The target is a MobC family plasmid mobilization relaxosome protein from Bacteroidales, possibly a single domain of it.

Target sequence: MNPQTPREKNSKGGRPKKPENELRLYPVKVYFDEANHRKLMNRSRRTGQPLSTIVYELAINGYVREPFTKEEVSMLRSLSGMANNLNQLARQANTYGFQQMAIEVANVVRKVDDLLIKISEK

Starting nanobody, numbered sequentially along the chain: QVQLQESGGGLVQPGGSLRLSCAASGFTFSSHNMRWYRQAPGEEREFVAFITPGGGVTNYADSVKGRFTISRDNGKNTLYLQMNSLKPEDTAVYFCVARIGVIRSSWGQGTQVTVSS

Modelled complex:
Amino acid sequence: MNPQTPREKNSKGGRPKKPENELRLYPVKVYFDEANHRKLMNRSRRTGQPLSTIVYELAINGYVREPFTKEEVSMLRSLSGMANNLNQLARQANTYGFQQMAIEVANVVRKVDDLLIKISEK
Amino acid sequence: QVQLQESGGGLVQPGGSLRLSCAASGFTFSSHNMRWYRQAPGEEREFVAFITPGGGVTNYADSVKGRFTISRDNGKNTLYLQMNSLKPEDTAVYFCVARIGVIRSSWGQGTQVTVSS
């Protein structure tokens, strides 16, 4: 038997209503600090759901916030550098009277900047 | 320490006007793109307006074009949003925002604008 697999338990008083692959057989232990535990308790109280149900739903339907890899940081730094270079081009275009070009370049800078802002909020 | 402080929000009737201000400190304001975002209750933050460091180029969300004007005074380190012809759907908390590093942004705490009869 695989020792990493939790032991399956069957009740003699009833037959399972779910396929075996849908049973919640594998425990996971998580510790919370006091403030976050209180938040979970308050949610449990408001909804009437057990803590285990709330944690399960958040884990399955939520997302994990992952740190950026070194490669991702390098790409983000390059994008920021490109946005800065484009800002300089837009300023030069304004100086030389190429107003439509300056507008087009500044729109690209705005879109890159907004993407970087959105990413920094993760 | 970077700080952005919005002011000028309030209650106004439809068709009215408000002018928002954002005082900036702790960074070289004149070297940064600036923008306004807004967030209505239960909604995600939404882009409103953008302005380049020199103020020469601006951009707006379609929903506010022709009604809102972004401007800046680099001598006073202040960003502005003139809001005219206000509609109930403009009701939101308005934030001024700057990207001050590669993946670092600074947000003000926001100012409430409520457009209601």
């Amino acid at each position: 038997m695989n020792p990493q697999t939790p032991r399956e338990k069957n009740s003699k008083g009833g037959r399972p209503k779910k396929p075996e692959n849908e049973l919640r057989l594998y425990p996971v232990k998580v510790y919370f600090d006091e403030a976050n535990h209180r938040k979970l308790m308050n949610r449990s109280r408001r909804t009437g759901q057990p803590l285990s149900t709330i944690v399960y739903e958040l884990a399955i339907n939520g997302y994990v916030r992952e740190p950026f890899t070194k490669e991702e940081v390098s790409m983000l730094r390059s994008l920021s550098g490109m946005a800065n270079n484009l800002n300089q081009l837009a300023r030069q275009a304004n100086t030389y009277g190429f107003q439509q070009m300056a507008i087009e370049v500044a729109n690209v800078v705005r879109k890159v900047d907004d993407l970087l802002i959105k990413i920094s909020e993760k | 320490q970077v700080q952005l402080q919005e002011s000028g929000g309030g209650l106004v009737q439809p068709g009215g006007s408000l002018r928002l201000s954002c005082a900036a400190s702790g960074f070289t304001f004149s070297s940064h793109n600036m923008r306004w975002y807004r967030q209505a209750p239960g909604e995600e933050r939404e882009f409103v307006a953008f302005i380049t460091p020199g103020g020469g180029v601006t951009n707006y969300a379609d929903s506010v074009k022709g009604r809102f004007t972004i401007s800046r005074d680099n001598g006073k380190n202040t960003l502005y949003l003139q809001m005219n012809s206000l509609k109930p759907e403009d009701t939101a908390v308005y934030f001024c925002v700057a990207r001050i590093g590669v993946i670092r942004s600074s947000w003000g705490q926001g100012t409430q604008v409520t457009v209601s009869s």

All structures and binding outcomes here are computed predictions, with no experimental measurements behind them.

## Candidate 1: N33→Y

Binder N33, in CDR1, only grazes target N87, V109 and D113. Once N33→Y is made, the binder is predicted to grip the target more loosely than the running best, here the starting design. No reliable pose emerges, so the tyrosine's contacts are unknown, though its ring may be too bulky for the space. The edit is dropped.

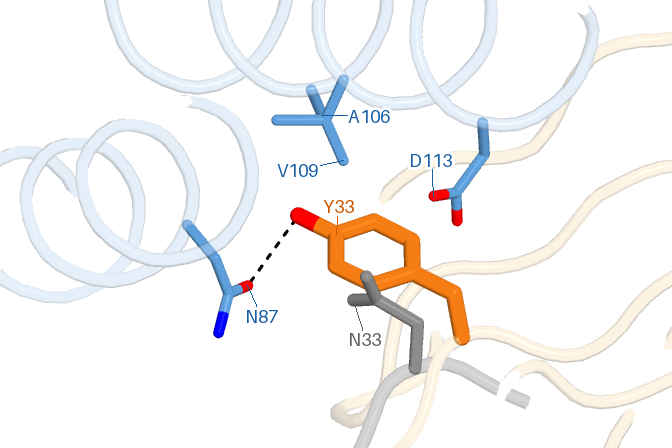
N33→Y near target N87, A106, V109 and D113, with the old side chain gray, the new one orange and target residues blue. Throughout, dashed lines are the polar contacts of just the one model drawn; the description keeps to bonds found in a majority of the models.

## Candidate 2: P53→K

Binder P53, in CDR2, makes slight contact with target N87. If we introduce P53→K, we see looser predicted binding. The complex cannot be modelled with confidence, but a plausible cause is repulsion between the lysine and nearby target R91, both positively charged. Proline stays.

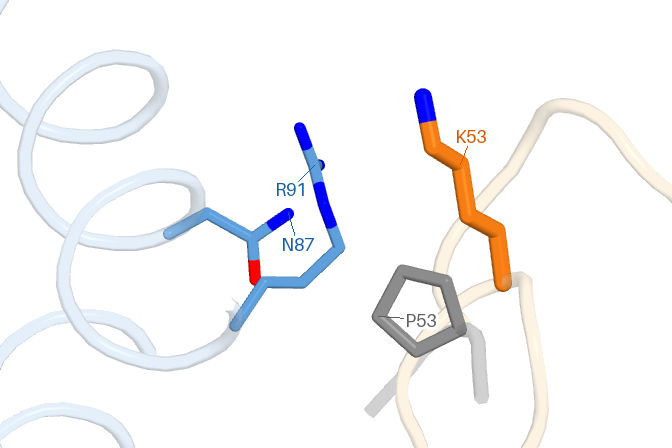
P53→K with target N87 and R91.

## Candidate 3: R35→T

Binder R35, in CDR1, lies against target D113 and I117 and forms salt bridges with D113 and D114. Consider R35→T, which tends to leave predicted binding alone. The short threonine only brushes D113, and both bridges are gone. They may contribute little overall, perhaps because pairing charges costs them their favorable contact with water. With no gain, the edit is not kept.

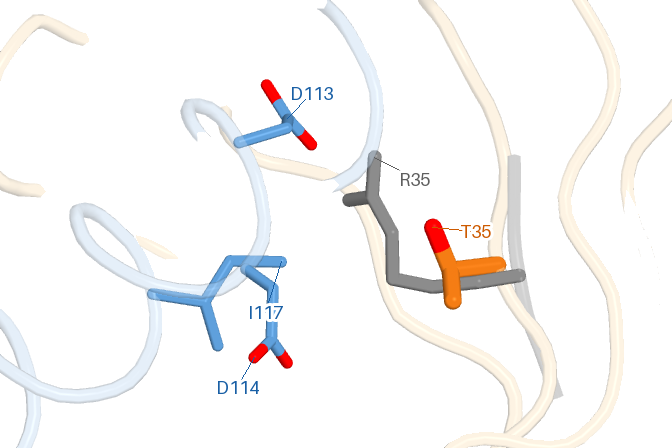
R35→T with target D113, D114 and I117.

## Candidate 4: R104→S

Binder R104, in CDR3, just reaches target S120. Introduced into the binder, R104→S gives a predicted affinity that is roughly conserved. The modelled pose is uncertain, so the serine's contacts cannot be described, but the arginine appears to have little interaction to lose. The running best is unchanged.

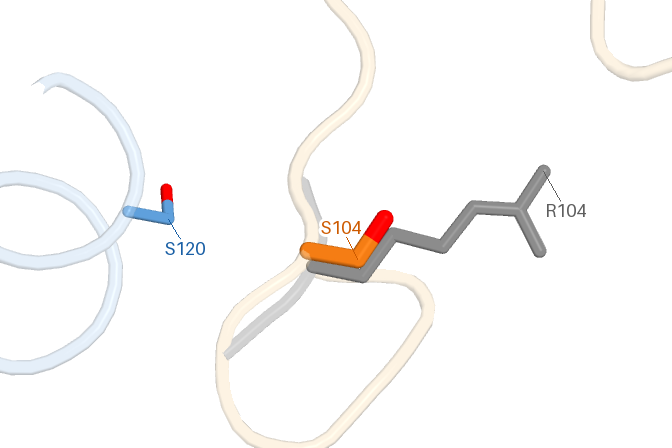
R104→S with target S120.

## Candidate 5: V102→A

Binder V102, in CDR3, rests against target L76, R77 and S80. Once V102→A is made, the binder is expected to grip the target about as tightly as the running best does. Alanine retains only the contact with R77, which suggests that valine's two extra methyl groups add little. The edit is not carried forward.

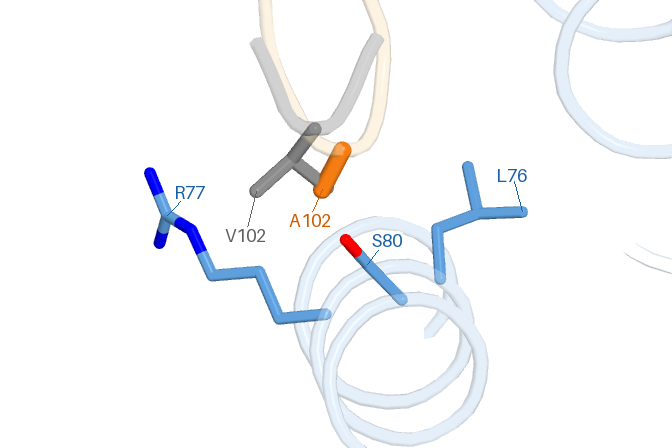
V102→A with target L76, R77 and S80.

## Candidate 6: F50→L

Binder F50, in CDR2, sits against target R110. If we introduce F50→L, the model gives looser binding. It also yields no dependable pose, so the reason is tentative: a flat aromatic ring can lie along an arginine side chain in a way that leucine may not reproduce. Phenylalanine stays.

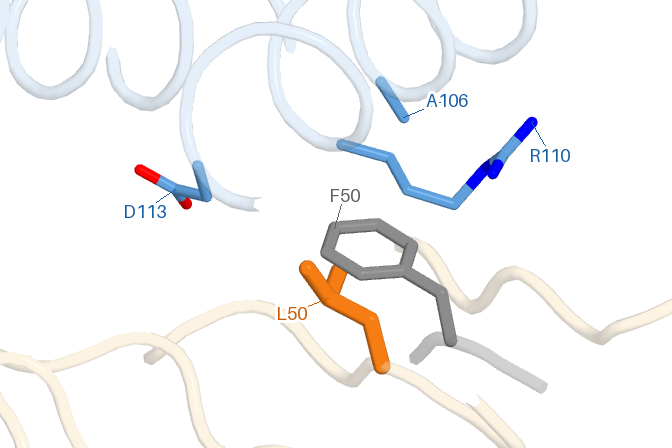
F50→L with target A106, R110 and D113.

## Candidate 7: P53→D

Binder P53 has only its marginal contact with target N87. Consider P53→D, which tends to improve predicted binding. The aspartate forms a hydrogen bond with N87 and a salt bridge with target R91, while binder V57 gains contacts with target N94 and A102. Together with the lysine result, this suggests that charge matters here, with an acid complementing R91 where a base would be repelled. This candidate becomes the running best.

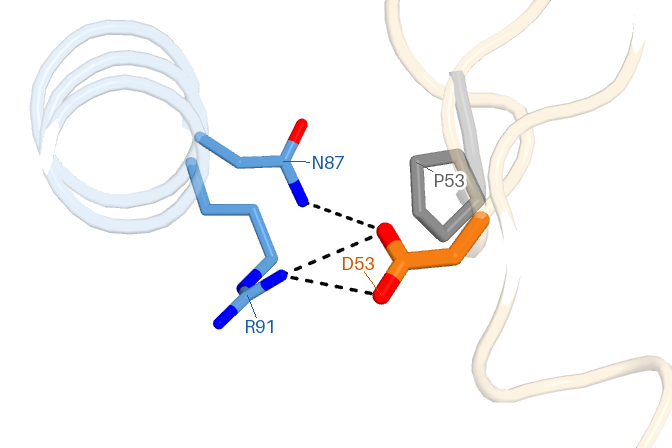
P53→D with target N87 and R91.

## Candidate 8: N59→Y

Binder N59, in CDR2, hydrogen-bonds to target N107 and R110 and also lies against R110. Introduced into the binder, N59→Y gives a predicted affinity that is greatly improved.

The tyrosine gives up R110 but keeps a hydrogen bond to N107, and it settles against target I103 and N107. Elsewhere, binder Y37 gains packing with target D114 and binder F50 with target A106, while binder W107 loses its hydrogen bond to target E121. The likely advantage is that tyrosine covers nonpolar helix surface while still offering a polar group. The edit joins P53→D in the running best.

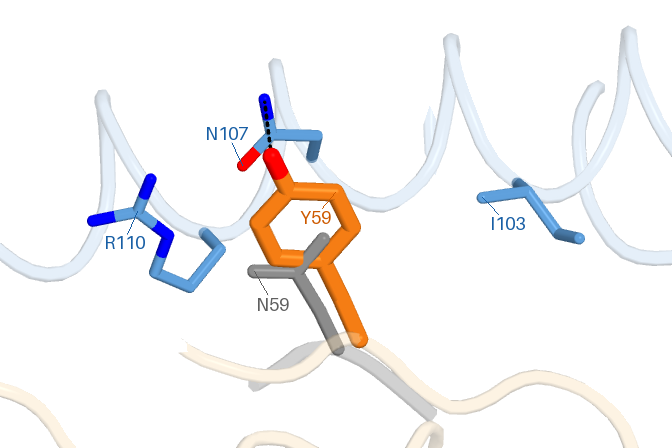
N59→Y with target I103, N107 and R110.

## Candidate 9: N33→Y

In the current running best, binder N33 forms a hydrogen bond with target N87. Once N33→Y is made in this setting, the binder is predicted to grip the target far more loosely than the running best does. Again no trustworthy pose is found. Crowding would fit both tyrosine results, and the larger penalty here may reflect the loss of a hydrogen bond as well. Asparagine stays.

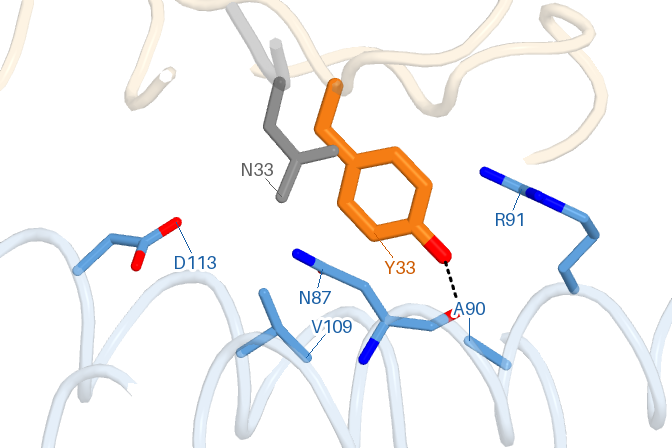
N33→Y with target N87, A90, R91, V109 and D113.

## Candidate 10: G55→D/I103→L

Binder G55, in CDR2, has no persistent contact with the target, while binder I103, in CDR3, nestles against target F68, L76 and S120. If we introduce G55→D/I103→L, we see tighter predicted binding.

D55 likewise makes no lasting contact. L103 keeps all three of the isoleucine's partners and adds target I119. Binder N33 also gains a hydrogen bond to target D113, and binder T52 comes to rest against target N87. Leucine's branching may fit this largely hydrophobic patch better, but neither edit is tested alone, so the gain belongs to the pair. Both enter the running best.

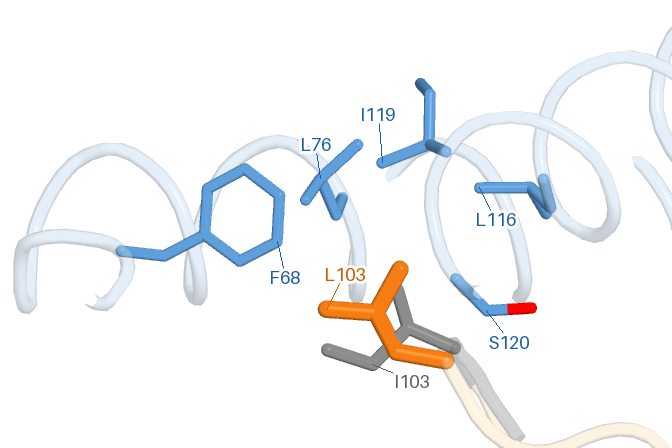
I103→L with target F68, L76, L116, I119 and S120.

## Candidate 11: Y59→F/L103→G

Binder Y59 contacts target I103 and N107 and hydrogen-bonds to the latter, while binder L103 lies against target F68, L76, I119 and S120. Consider Y59→F/L103→G, which tends to worsen predicted binding.

F59, lacking the hydroxyl, loses the hydrogen bond and remains in contact only with N107. G103 merely skims S120, and neighboring binder V102 loses target S80. Either the missing polar link or the vacated hydrophobic patch could account for the decline, and their shares cannot be separated. Neither edit is kept.

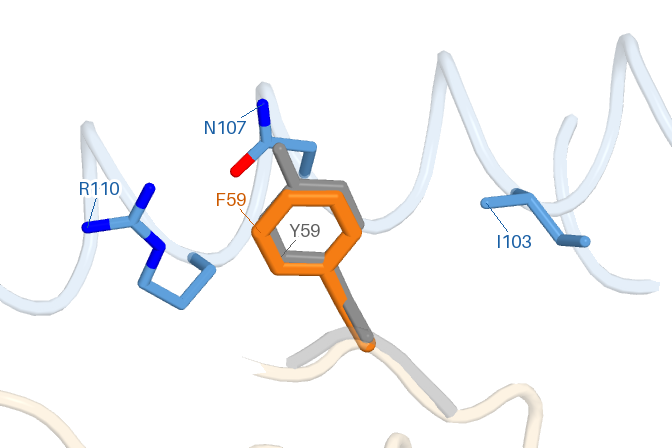
Y59→F with target I103, N107 and R110.

## Candidate 12: S105→G

Binder S105, in CDR3, sits against target I117. Introduced into the binder, S105→G gives a computed affinity that is essentially conserved. Glycine makes only faint contact with I117 and target S120. Around it, binder R35 gains a salt bridge to target D114, binder R99 replaces R35 in packing against target D113, and binder W107 regains its hydrogen bond to target E121. These shifts may offset a small loss, or the serine may simply matter little. The running best stands.

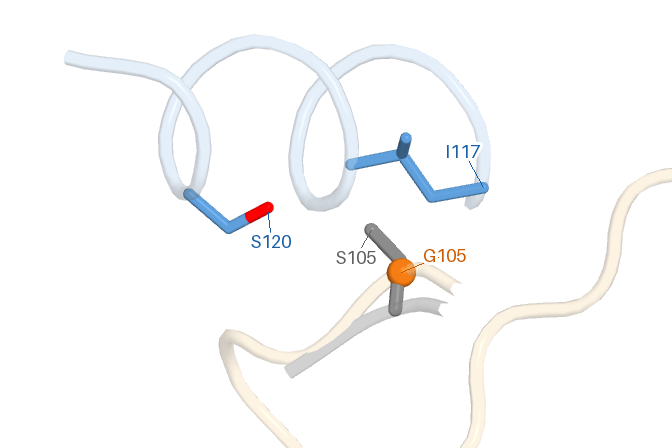
S105→G with target I117 and S120.

## Candidate 13: F50→M

Binder F50 now spans target A106, V109 and R110. Once F50→M is made, the binder is expected to grip the target far more loosely than the running best does. Methionine reaches the same three residues, and the only loss is the packing of binder Y37 against target D114, so the contacts do not explain so large a drop. Since leucine also fares worse, the position probably needs the rigid, flat ring rather than hydrophobicity alone. F50 is retained.

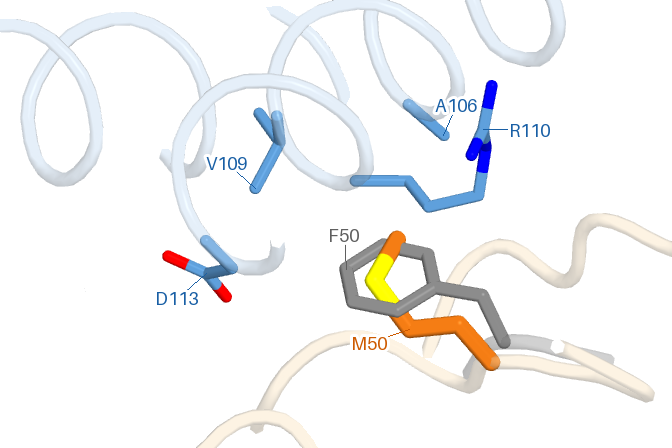
F50→M with target A106, V109, R110 and D113.

## Candidate 14: S105→V

Binder S105 has target I117 as its packing partner. If we introduce S105→V, predicted binding holds steady. Valine keeps that contact. Binder Y37 gains contact with I117 and binder L103 with target L116, while binder N33 loses its hydrogen bond to target D113. With glycine, serine and valine all performing similarly, the position appears indifferent among small side chains. The edit is not adopted.

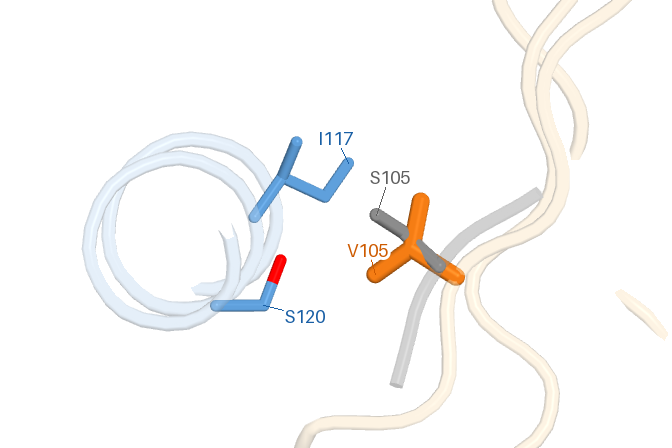
S105→V with target I117 and S120.

## Candidate 15: R99→G/R104→K

Binder R99, in CDR3, hydrogen-bonds to target S80, forms a salt bridge with D113 and runs along L116 and I117. Binder R104 only brushes target S120. Consider R99→G/R104→K, which tends to worsen predicted binding severely.

G99 holds no stable contact, whereas K104 brushes S120 as the arginine did. Binder V102 loses target L76 and S80, although binder W107 recovers its hydrogen bond to target E121. Position 99 is the likelier cause, given its many lost interactions and the earlier tolerance of R104→S, but this pair alone cannot establish that. Both edits are dropped.

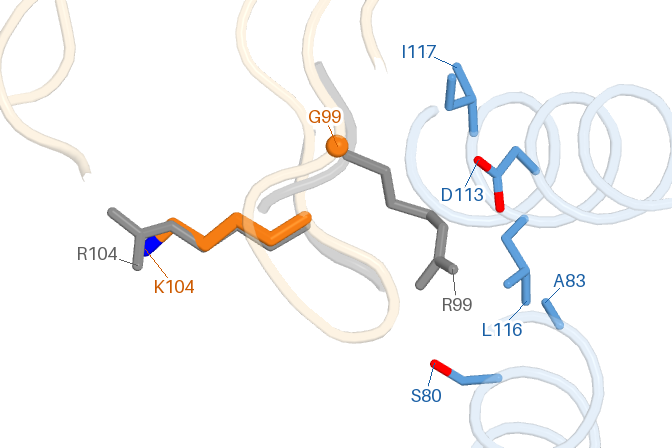
R99→G, from the R99→G/R104→K pair, with target S80, A83, D113, L116 and I117.

## Candidate 16: R99→T

Binder R99 links target S80, D113, L116 and I117. Introduced into the binder on its own, R99→T gives a predicted affinity that is heavily compromised. Threonine keeps only the contact with I117, and binder V102 again loses target S80. Replacing R99 is therefore enough to cause a large predicted loss. Arginine probably suits the site because its long aliphatic stem covers nonpolar residues while its charged tip reaches S80 and D113. R99 stays.

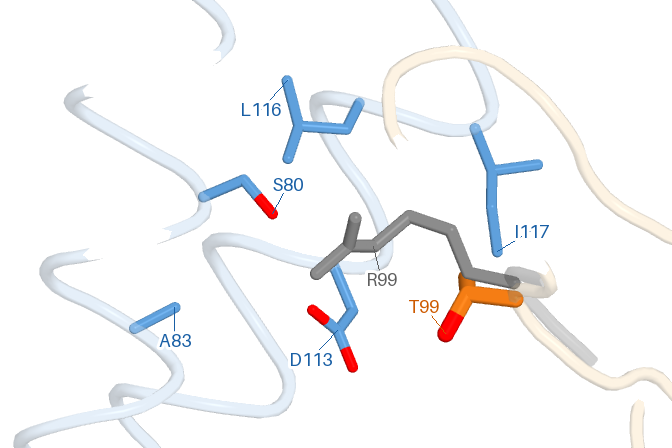
R99→T with target S80, A83, D113, L116 and I117.

## Final design and target preferences

The overall best is candidate 10, which carries P53→D/G55→D/N59→Y/I103→L. It has a confidently modelled interface and is predicted to bind far better than the starting design.

Final sequence: QVQLQESGGGLVQPGGSLRLSCAASGFTFSSHNMRWYRQAPGEEREFVAFITDGDGVTYYADSVKGRFTISRDNGKNTLYLQMNSLKPEDTAVYFCVARIGVLRSSWGQGTQVTVSS

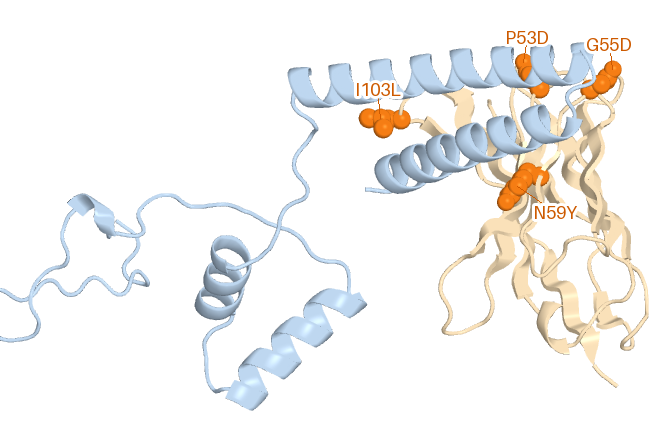
The whole final complex, with the target pale blue, the binder pale orange and side chains that differ from the start as orange spheres.

On this mostly helical site, the predictions favor keeping binder R99, long and positively charged, against target S80, D113, L116 and I117, and the aromatic binder F50 against target A106, V109 and R110. They also favor an aspartate at binder position 53, facing target N87 and R91, and a tyrosine at 59, covering target I103 and hydrogen-bonding to N107. Leucine at binder position 103 appears to suit the patch around target F68, L76 and I119, although it is only tested together with D55.

Binder positions 35, 102, 104 and 105 accept the small side chains tried with little predicted change, even where salt bridges are lost. The predictions argue against tyrosine at binder position 33, lysine at 53, nonaromatic replacements at 50, short side chains at 99, and removing the hydroxyl at 59 together with the side chain at 103.